# Shaping a minibinder for an oribatid mite galectin

A lysine, long and positively charged, marks one end of the site on this galectin from the mite family Oppiidae. From there the site follows a strand of mixed polar and hydrophobic residues, with a pair of phenylalanines and the protein's C-terminal tail nearby.

The target sequence: MSKAKTIFTELLSVSYPSLPFFKWIPEGVNVGTVVYIEGFAPQMCTKFTIDLIDGPDIEERTWKHSDIPFGMCIMFEDKLFIGNTRRDGEWGQPYKEIFTAIRRGDNFQMKIIVEEKYYKVIINGKSIVYQHRMNTDRAKQLRIEGSIVIKRIEFRHGNDYHFTPLDCY

The starting minibinder, 79 residues long: GPPPQWFTFRVRIAESGRVFIVAVNVIGDDEYLVKAREGTTNYRIYVKDGVMTPLSDNPLDDDVKDAVRAAIAAARAEL

Here is the predicted structure of the unmutated complex.
Amino acid sequence: MSKAKTIFTELLSVSYPSLPFFKWIPEGVNVGTVVYIEGFAPQMCTKFTIDLIDGPDIEERTWKHSDIPFGMCIMFEDKLFIGNTRRDGEWGQPYKEIFTAIRRGDNFQMKIIVEEKYYKVIINGKSIVYQHRMNTDRAKQLRIEGSIVIKRIEFRHGNDYHFTPLDCY
Amino acid sequence: GPPPQWFTFRVRIAESGRVFIVAVNVIGDDEYLVKAREGTTNYRIYVKDGVMTPLSDNPLDDDVKDAVRAAIAAARAEL
């Protein structure tokens, strides 16, 4: 009688996911995690958000009450990057920065890198840092929503900024 | 139609120590296109209703087949 093999499977990337995109990360979004995104901002896009969410509930509607260690928003018309933290139902003081590194009608590349003292967000070569306001281990979920198109999301550990993807056909 | 959706996994088989990078494109009901890579060896596979049809010259040994099945199961769980 043959024995079952022990097989470990790790998601490395997804191409063209539907939005909102939701990914449960049971061990948390901790130091050394890198999320790489290749996207396209349609001419009529308005904004997109990326949230790292603390919560036992992975369903979209119940996340609205969860703490959010790090949420970011790109507002195309206002030319703003906004970063913030939600704790006990309340958003803190927003971090705001003028942001023009993505133009509507263009492709873009970005990374979210979880470092010891901050999240580092690199978008088309522009670097933005957001100091931790909560323990990073609390972020268990990744949510992306908005009027962009995601061509590919890659999930990596470590500070390797070079991806070795399997090419699509 | 919408752009093709690919899910790419790293698959490691503990017993042999072999590691595959497996990309899965769900193209229909229980129907998939699969690309797999082990080192410099590449596999292209069509899968329908659990039946694997190799589309490249490299033969599918049992480990490759198991890695492909695991990746398909994981891709279905992402849907």

The binder lays its first strand alongside the target's, pairing backbone to backbone, while its helix offers acidic side chains to target Lys5. Each candidate below is made from the current lead and compared with it. All structures and outcomes here come from computer models, and none has been checked in the lab.

1. What does D66Q do in the binder's helix? Predicted binding is unchanged. Binder Asp66 forms a salt bridge with target Lys5, whereas neutral glutamine only rests against it. Binder Asp62 picks up a bridge to the same lysine, which may compensate. The starting design remains the current lead.

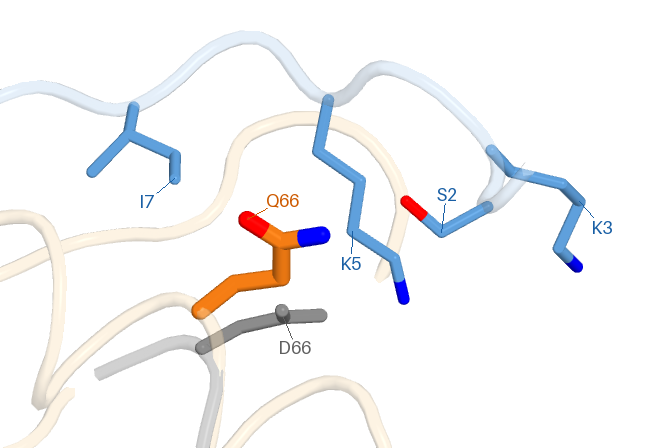
D66Q near target Lys5 and Ile7, with the old side chain in gray, the new one in orange and target residues in blue. In every panel, a dashed line is a polar contact in that particular model; some don't hold up in repeat predictions, and the text doesn't count them.

2. How does the binder fare with T8I in its first strand and K65R in its helix? Predicted affinity is higher. Ile8 gives up threonine's hydrogen bond to target Ser13 but keeps the backbone pairing and the contact with Leu12, and reaches target Phe163 and Cys168. Binder Trp6 also gains contacts with target Ser13, Val14 and Arg152. Position 65 has no lasting contact either way, so a better hydrophobic fit at position 8 is the likelier cause, though it is not isolated. Both replacements are carried forward.

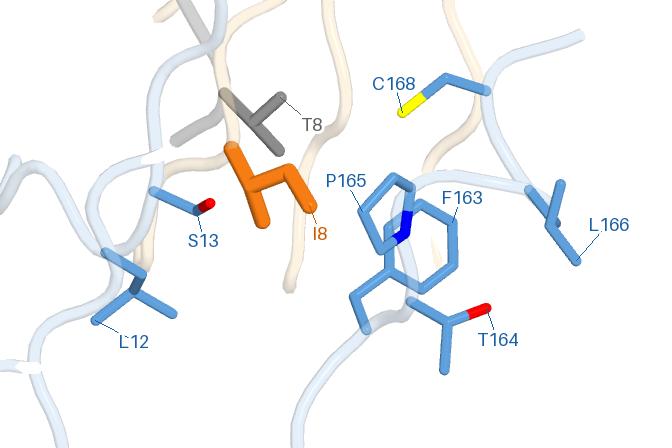
T8I among target Leu12, Ser13, Phe163 and Cys168.

3. What follows from I8V, together with V19T and L33E in the second and third strands? The candidate performs about the same in silico. The shorter valine keeps target Leu12 but loses Phe163 and Cys168, and binder Trp6 loses some packing. Positions 19 and 33 have no steady hold on the target. Isoleucine's extra reach therefore seems dispensable, and nonpolar character may matter more. The current lead stays.

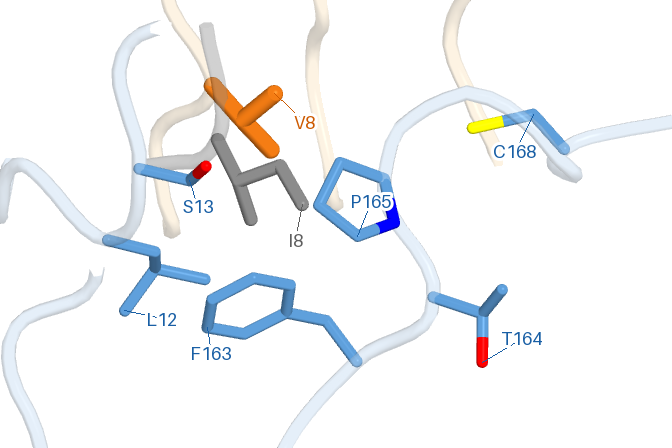
I8V with target Leu12, Ser13, Phe163 and Cys168.

4. And three first-strand replacements, I8H, F9M and V11L? The modelled interaction gets weaker. His8 trades its packing against target Leu12 and Ser13 for contacts with Phe163, Pro165 and Leu166, including a hydrogen bond to the Leu166 backbone. Met9 meets the same target residues as Phe9, and binder Leu11 settles against target Ile7. Binder Pro4 loses its hydrogen bond to target Ser15. A polar ring may suit position 8 poorly, but any of the three could be responsible, and none is kept.

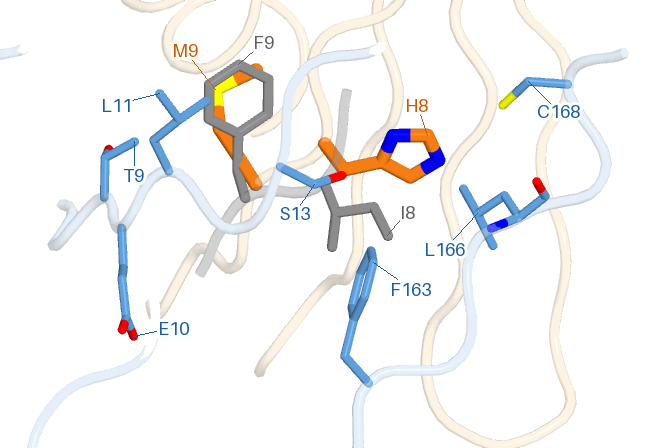
I8H and F9M with target Thr9, Glu10, Leu11, Phe163 and Leu166.

5. How do the aromatic replacements F7W, R10Y and R37W compare? Predicted affinity holds level. Binder Trp7 retains target Leu11 and Val14 and adds Phe21. Tyr10 keeps the backbone pairing with target Glu10 but cannot form arginine's salt bridge, while Trp37, in the third strand, contacts target Cys168 in place of Phe163. Gains and losses may cancel, and the current lead stands.

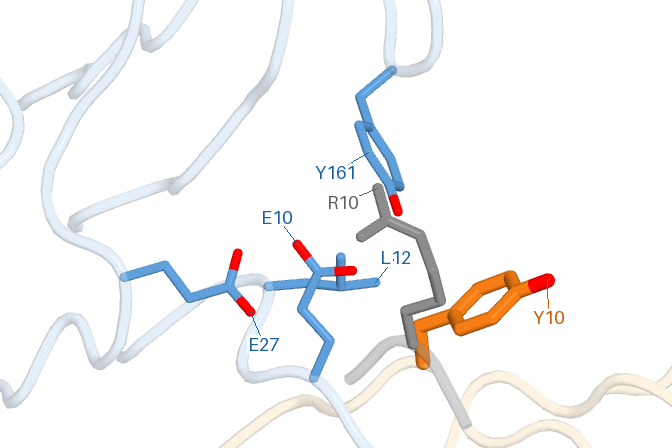
R10Y beside target Glu10 and Leu12.

6. What about T40D in a loop, N42E in the fourth strand and M52F in the fifth? This candidate outperforms the current lead in silico. None of these positions touches the target consistently, before or after, and the only new contact is between binder Leu33 and target Tyr169. The contacts do not really explain the gain, which might arise from the binder's own fold or charge. All three are carried forward.

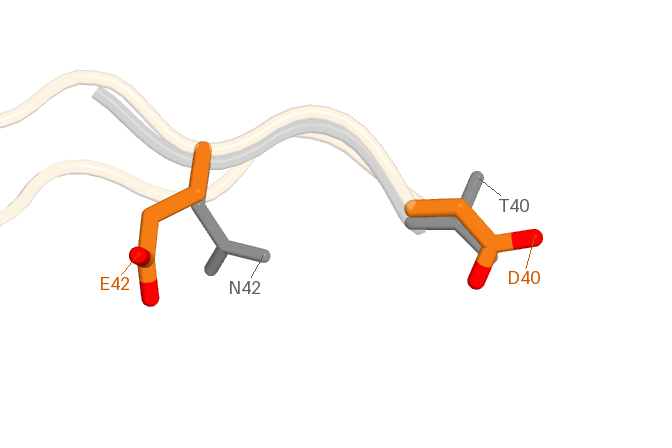
T40D and N42E, with no target residue close enough to be drawn.

7. Does L55F, in a binder loop, make a difference? By the model, binding is about as likely as before. Leu55 only grazes target Tyr169, and the larger phenylalanine finds no stable partner. Binder Lys35 gains a contact with target Cys168, to no evident benefit. The replacement is left behind.

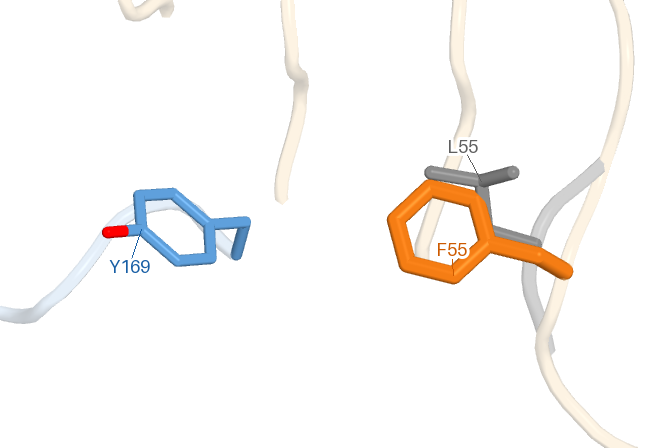
L55F near target Tyr169.

8. What happens with R10V and V11L, neighbours in the first strand? Predicted binding is reduced. Binder Val10 keeps its backbone pairing but loses the salt bridge to target Glu10, and binder Leu11 presses against target Ile7 and Thr9, which valine hardly reaches. Candidate 5 loses that bridge without a net cost, whereas both candidates with V11L fall behind. Leucine may crowd the paired strands, although it is never tested alone. The current lead is retained.

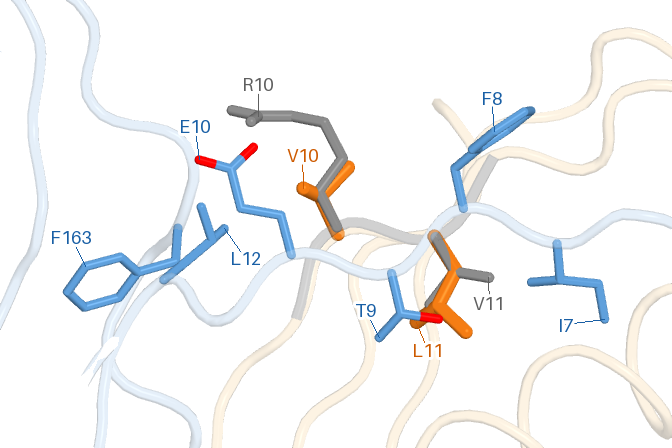
R10V and V11L facing target Ile7, Thr9, Glu10 and Leu12.

9. How does R10Y behave alongside R44H in the fourth strand and A70D in the helix? The modelled interaction is about as strong as before. Tyr10 exchanges the salt bridge for contact with target Phe8, still lying against Leu12. Binder His44 meets target Leu166 and Asp70 meets target Ile7, while binder Leu33 loses target Tyr169. These rearrangements bring no net advantage and are not adopted.

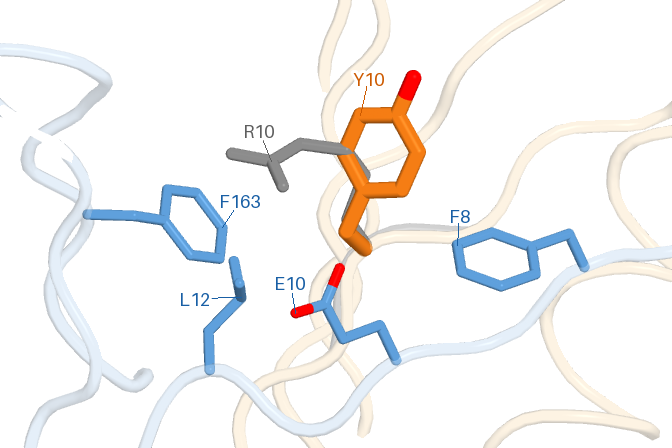
R10Y with target Phe8, Glu10, Leu12 and Phe163.

10. What comes of P4A and E15R, in the loops at either end of the first strand? Predicted affinity is far lower, and the binder shifts position. Position 4 loses its backbone hydrogen bond to target Ser15, and position 15 loses glutamate's hydrogen bonds to target Thr6 and its contact with Lys5. Binder Asp63 and Asp66 also lose contacts with that lysine. Arginine may be repelled by Lys5, and alanine may loosen a loop that proline stiffens, but the two effects cannot be separated. Neither replacement is kept.

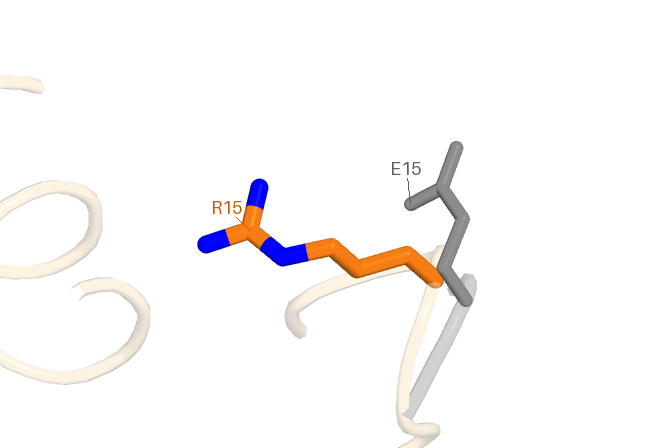
E15R, with the old binder laid onto the new pose and no target residue close enough to be drawn.

11. What does E78Y do at the end of the helix? Predicted binding is improved. Glu78 only skims target Phe21 and Phe22. Tyrosine lies against target Leu11 and Phe21 and forms a hydrogen bond with the Phe22 backbone. An aromatic ring with a polar tip plausibly suits this hydrophobic patch better than a charged carboxylate does. This single replacement earns the credit and joins the current lead.

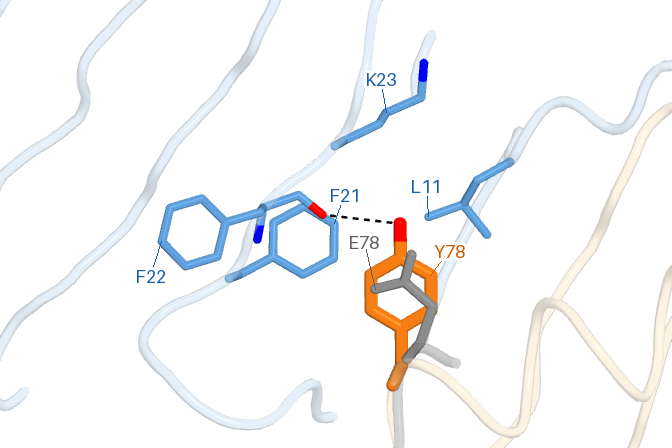
E78Y with target Leu11, Phe21, Phe22 and Lys23.

12. How does the loop respond to E15N? Predicted affinity is essentially the same. Asparagine loses glutamate's hydrogen bonds to target Thr6 and its contact with Lys5, while binder Ile13 and Ala14 gain contacts with target Ile7 and Phe8. Those hydrogen bonds appear dispensable, so their loss alone is unlikely to explain candidate 10. Glu15 stays.

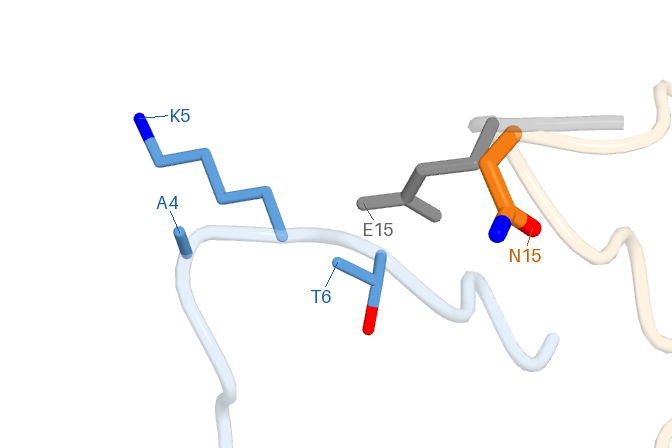
E15N near target Ala4, Lys5 and Thr6.

13. What is the effect of combining F7I, A14F and L33S? The candidate underperforms in silico. Binder Ile7 keeps target Val14 but no longer reaches Leu11, and neighbouring Trp6 loses packing. Binder Phe14 adds contact with target Phe8, while Ser33 loses leucine's faint touch on target Tyr169. Since candidate 5 tolerates tryptophan at position 7, losing the aromatic ring is a reasonable suspect, though unproven. The current lead is unaltered.

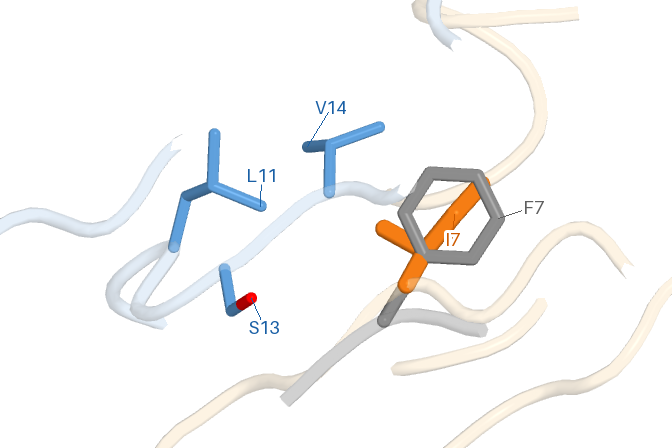
F7I with target Leu11, Ser13 and Val14.

14. Does it matter if the first strand takes R12K? The model finds no real change in binding. Lysine preserves the backbone pairing with target Phe8 but loses arginine's packing against it, and binder Ile8 gains contacts with target Phe163 and Cys168. The backbone seems to matter more here than the side chain. Arg12 remains.

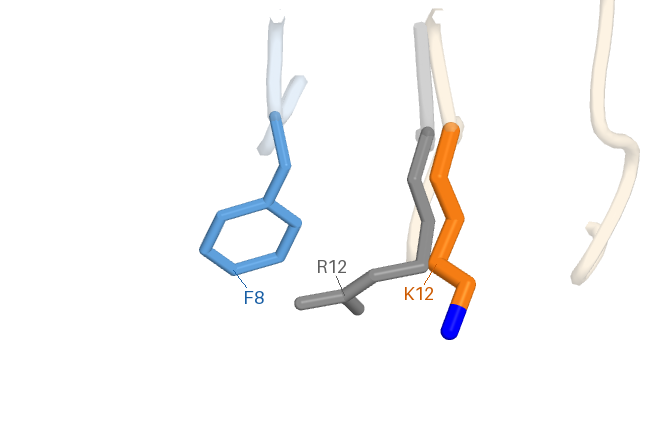
R12K beside target Phe8.

15. Where do E15D and L33N leave the design? Level with the current lead in silico. The shorter aspartate loses the hydrogen bonds to target Thr6 and only brushes Lys5, and binder Asn33 has no lasting contact. Binder Ile13 and Ala14 gain the same contacts as with E15N, perhaps making up the difference. Neither replacement is adopted.

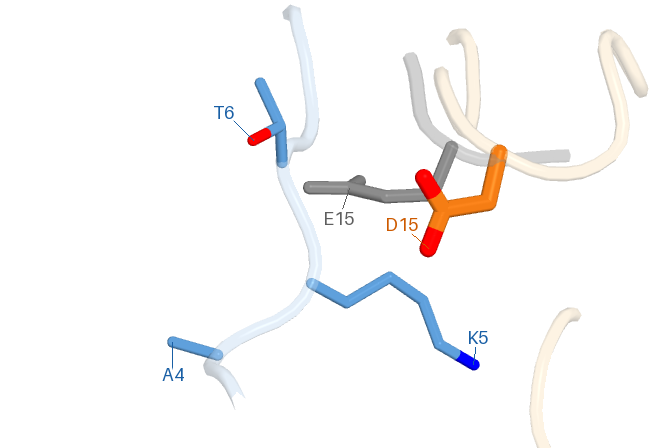
E15D near target Ala4, Lys5 and Thr6.

16. What of K35W in the third strand, R44L in the fourth and D63Y in the helix? By the model, this candidate is far less likely to bind. It cannot be placed reliably on the target, so its contacts are unknown. In the current lead, binder Asp63 forms a salt bridge with target Lys5, Lys35 skims the target's tail, and Arg44 has no steady partner. Losing the bridge or replacing three charged residues with hydrophobic ones could be the cause. All three are dropped.

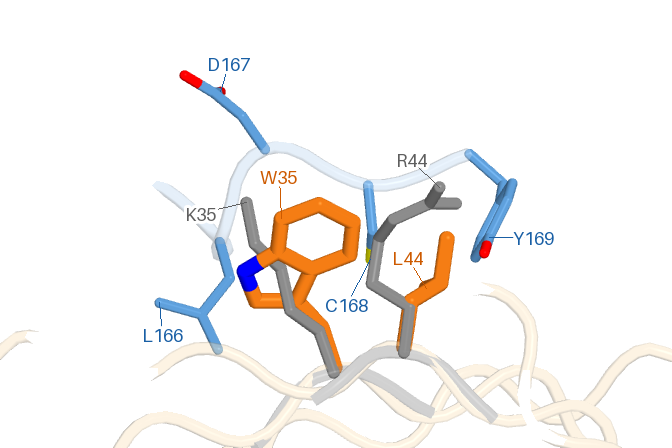
K35W and R44L, laid onto the earlier design's pose, near target Leu166, Asp167, Cys168 and Tyr169.

17. What does R10N do by itself? Predicted binding is unchanged. Asparagine keeps the backbone pairing with target Glu10 and the contact with Leu12, losing only the salt bridge. That bridge evidently contributes little in the model, which adds to the suspicion of V11L in candidate 8. Arg10 stays.

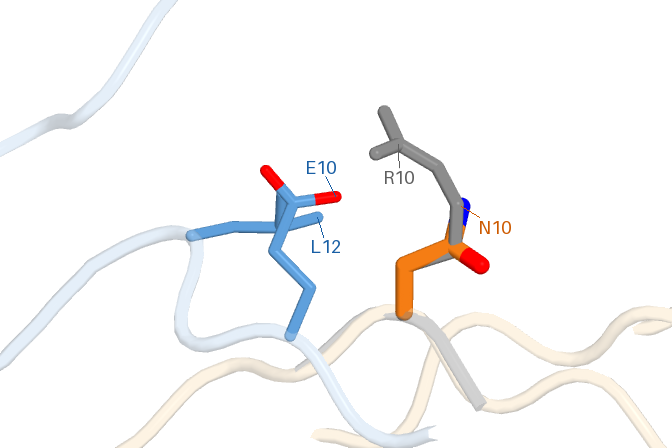
R10N with target Glu10 and Leu12.

18. How does A14Q fare in the loop after the first strand? The modelled interaction is neither stronger nor weaker. Glutamine retains alanine's backbone pairing and contact with target Thr6 and also reaches Phe8. There seems to be room for a longer side chain but no reward for this one, so Ala14 remains.

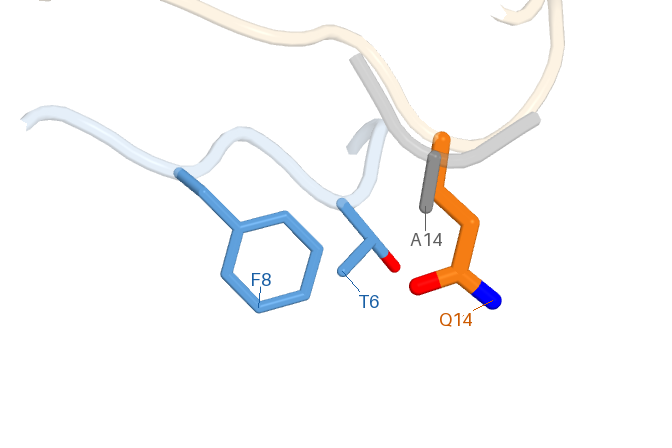
A14Q beside target Thr6 and Phe8.

The best design overall is candidate 11, which carries T8I, T40D, N42E, M52F, K65R and E78Y. Its predicted binding is far better than the starting design's, and the model is confident of its interface.

The final sequence: GPPPQWFIFRVRIAESGRVFIVAVNVIGDDEYLVKAREGDTEYRIYVKDGVFTPLSDNPLDDDVRDAVRAAIAAARAYL

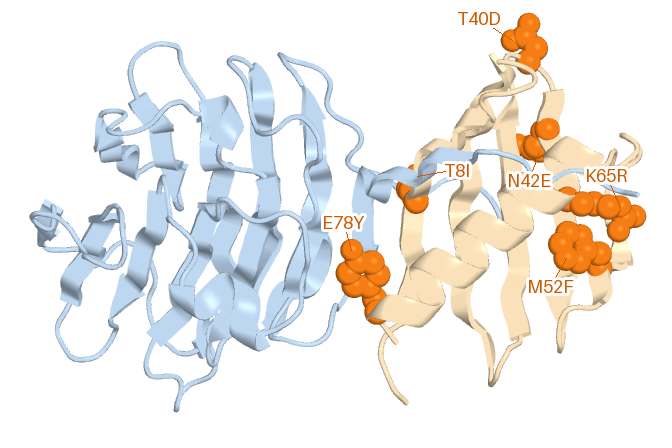
The final complex, with the target in pale blue, the binder in pale orange and side chains that differ from the start as orange spheres.

What does this target want from a binder? The predictions favor a strand that pairs with the target's backbone from Thr6 to Ser15, through binder positions 6, 8, 10, 12 and 14. Along it, the best design has Trp6 against target Ser13 to Ser15 and Arg152, and Phe9 against Thr9 to Leu11. Position 7 appears to prefer an aromatic ring over target Leu11 and Val14, and position 8 a nonpolar isoleucine or valine beside target Leu12. The clearest single gain is binder Tyr78, covering target Leu11 and Phe21 and hydrogen bonding to the Phe22 backbone.

The predictions also favor keeping acidic residues around target Lys5, where binder Asp63 and Asp66 form salt bridges, although position 66 accepts glutamine. Binder positions 10, 12, 14 and 15 tolerate some side-chain changes, and Asp40, Glu42 and Phe52 help as a group for reasons the contacts leave open. On evidence from combined replacements only, the models argue against leucine at 11, histidine at 8, isoleucine at 7, P4A with E15R, and the hydrophobic trio K35W, R44L and D63Y.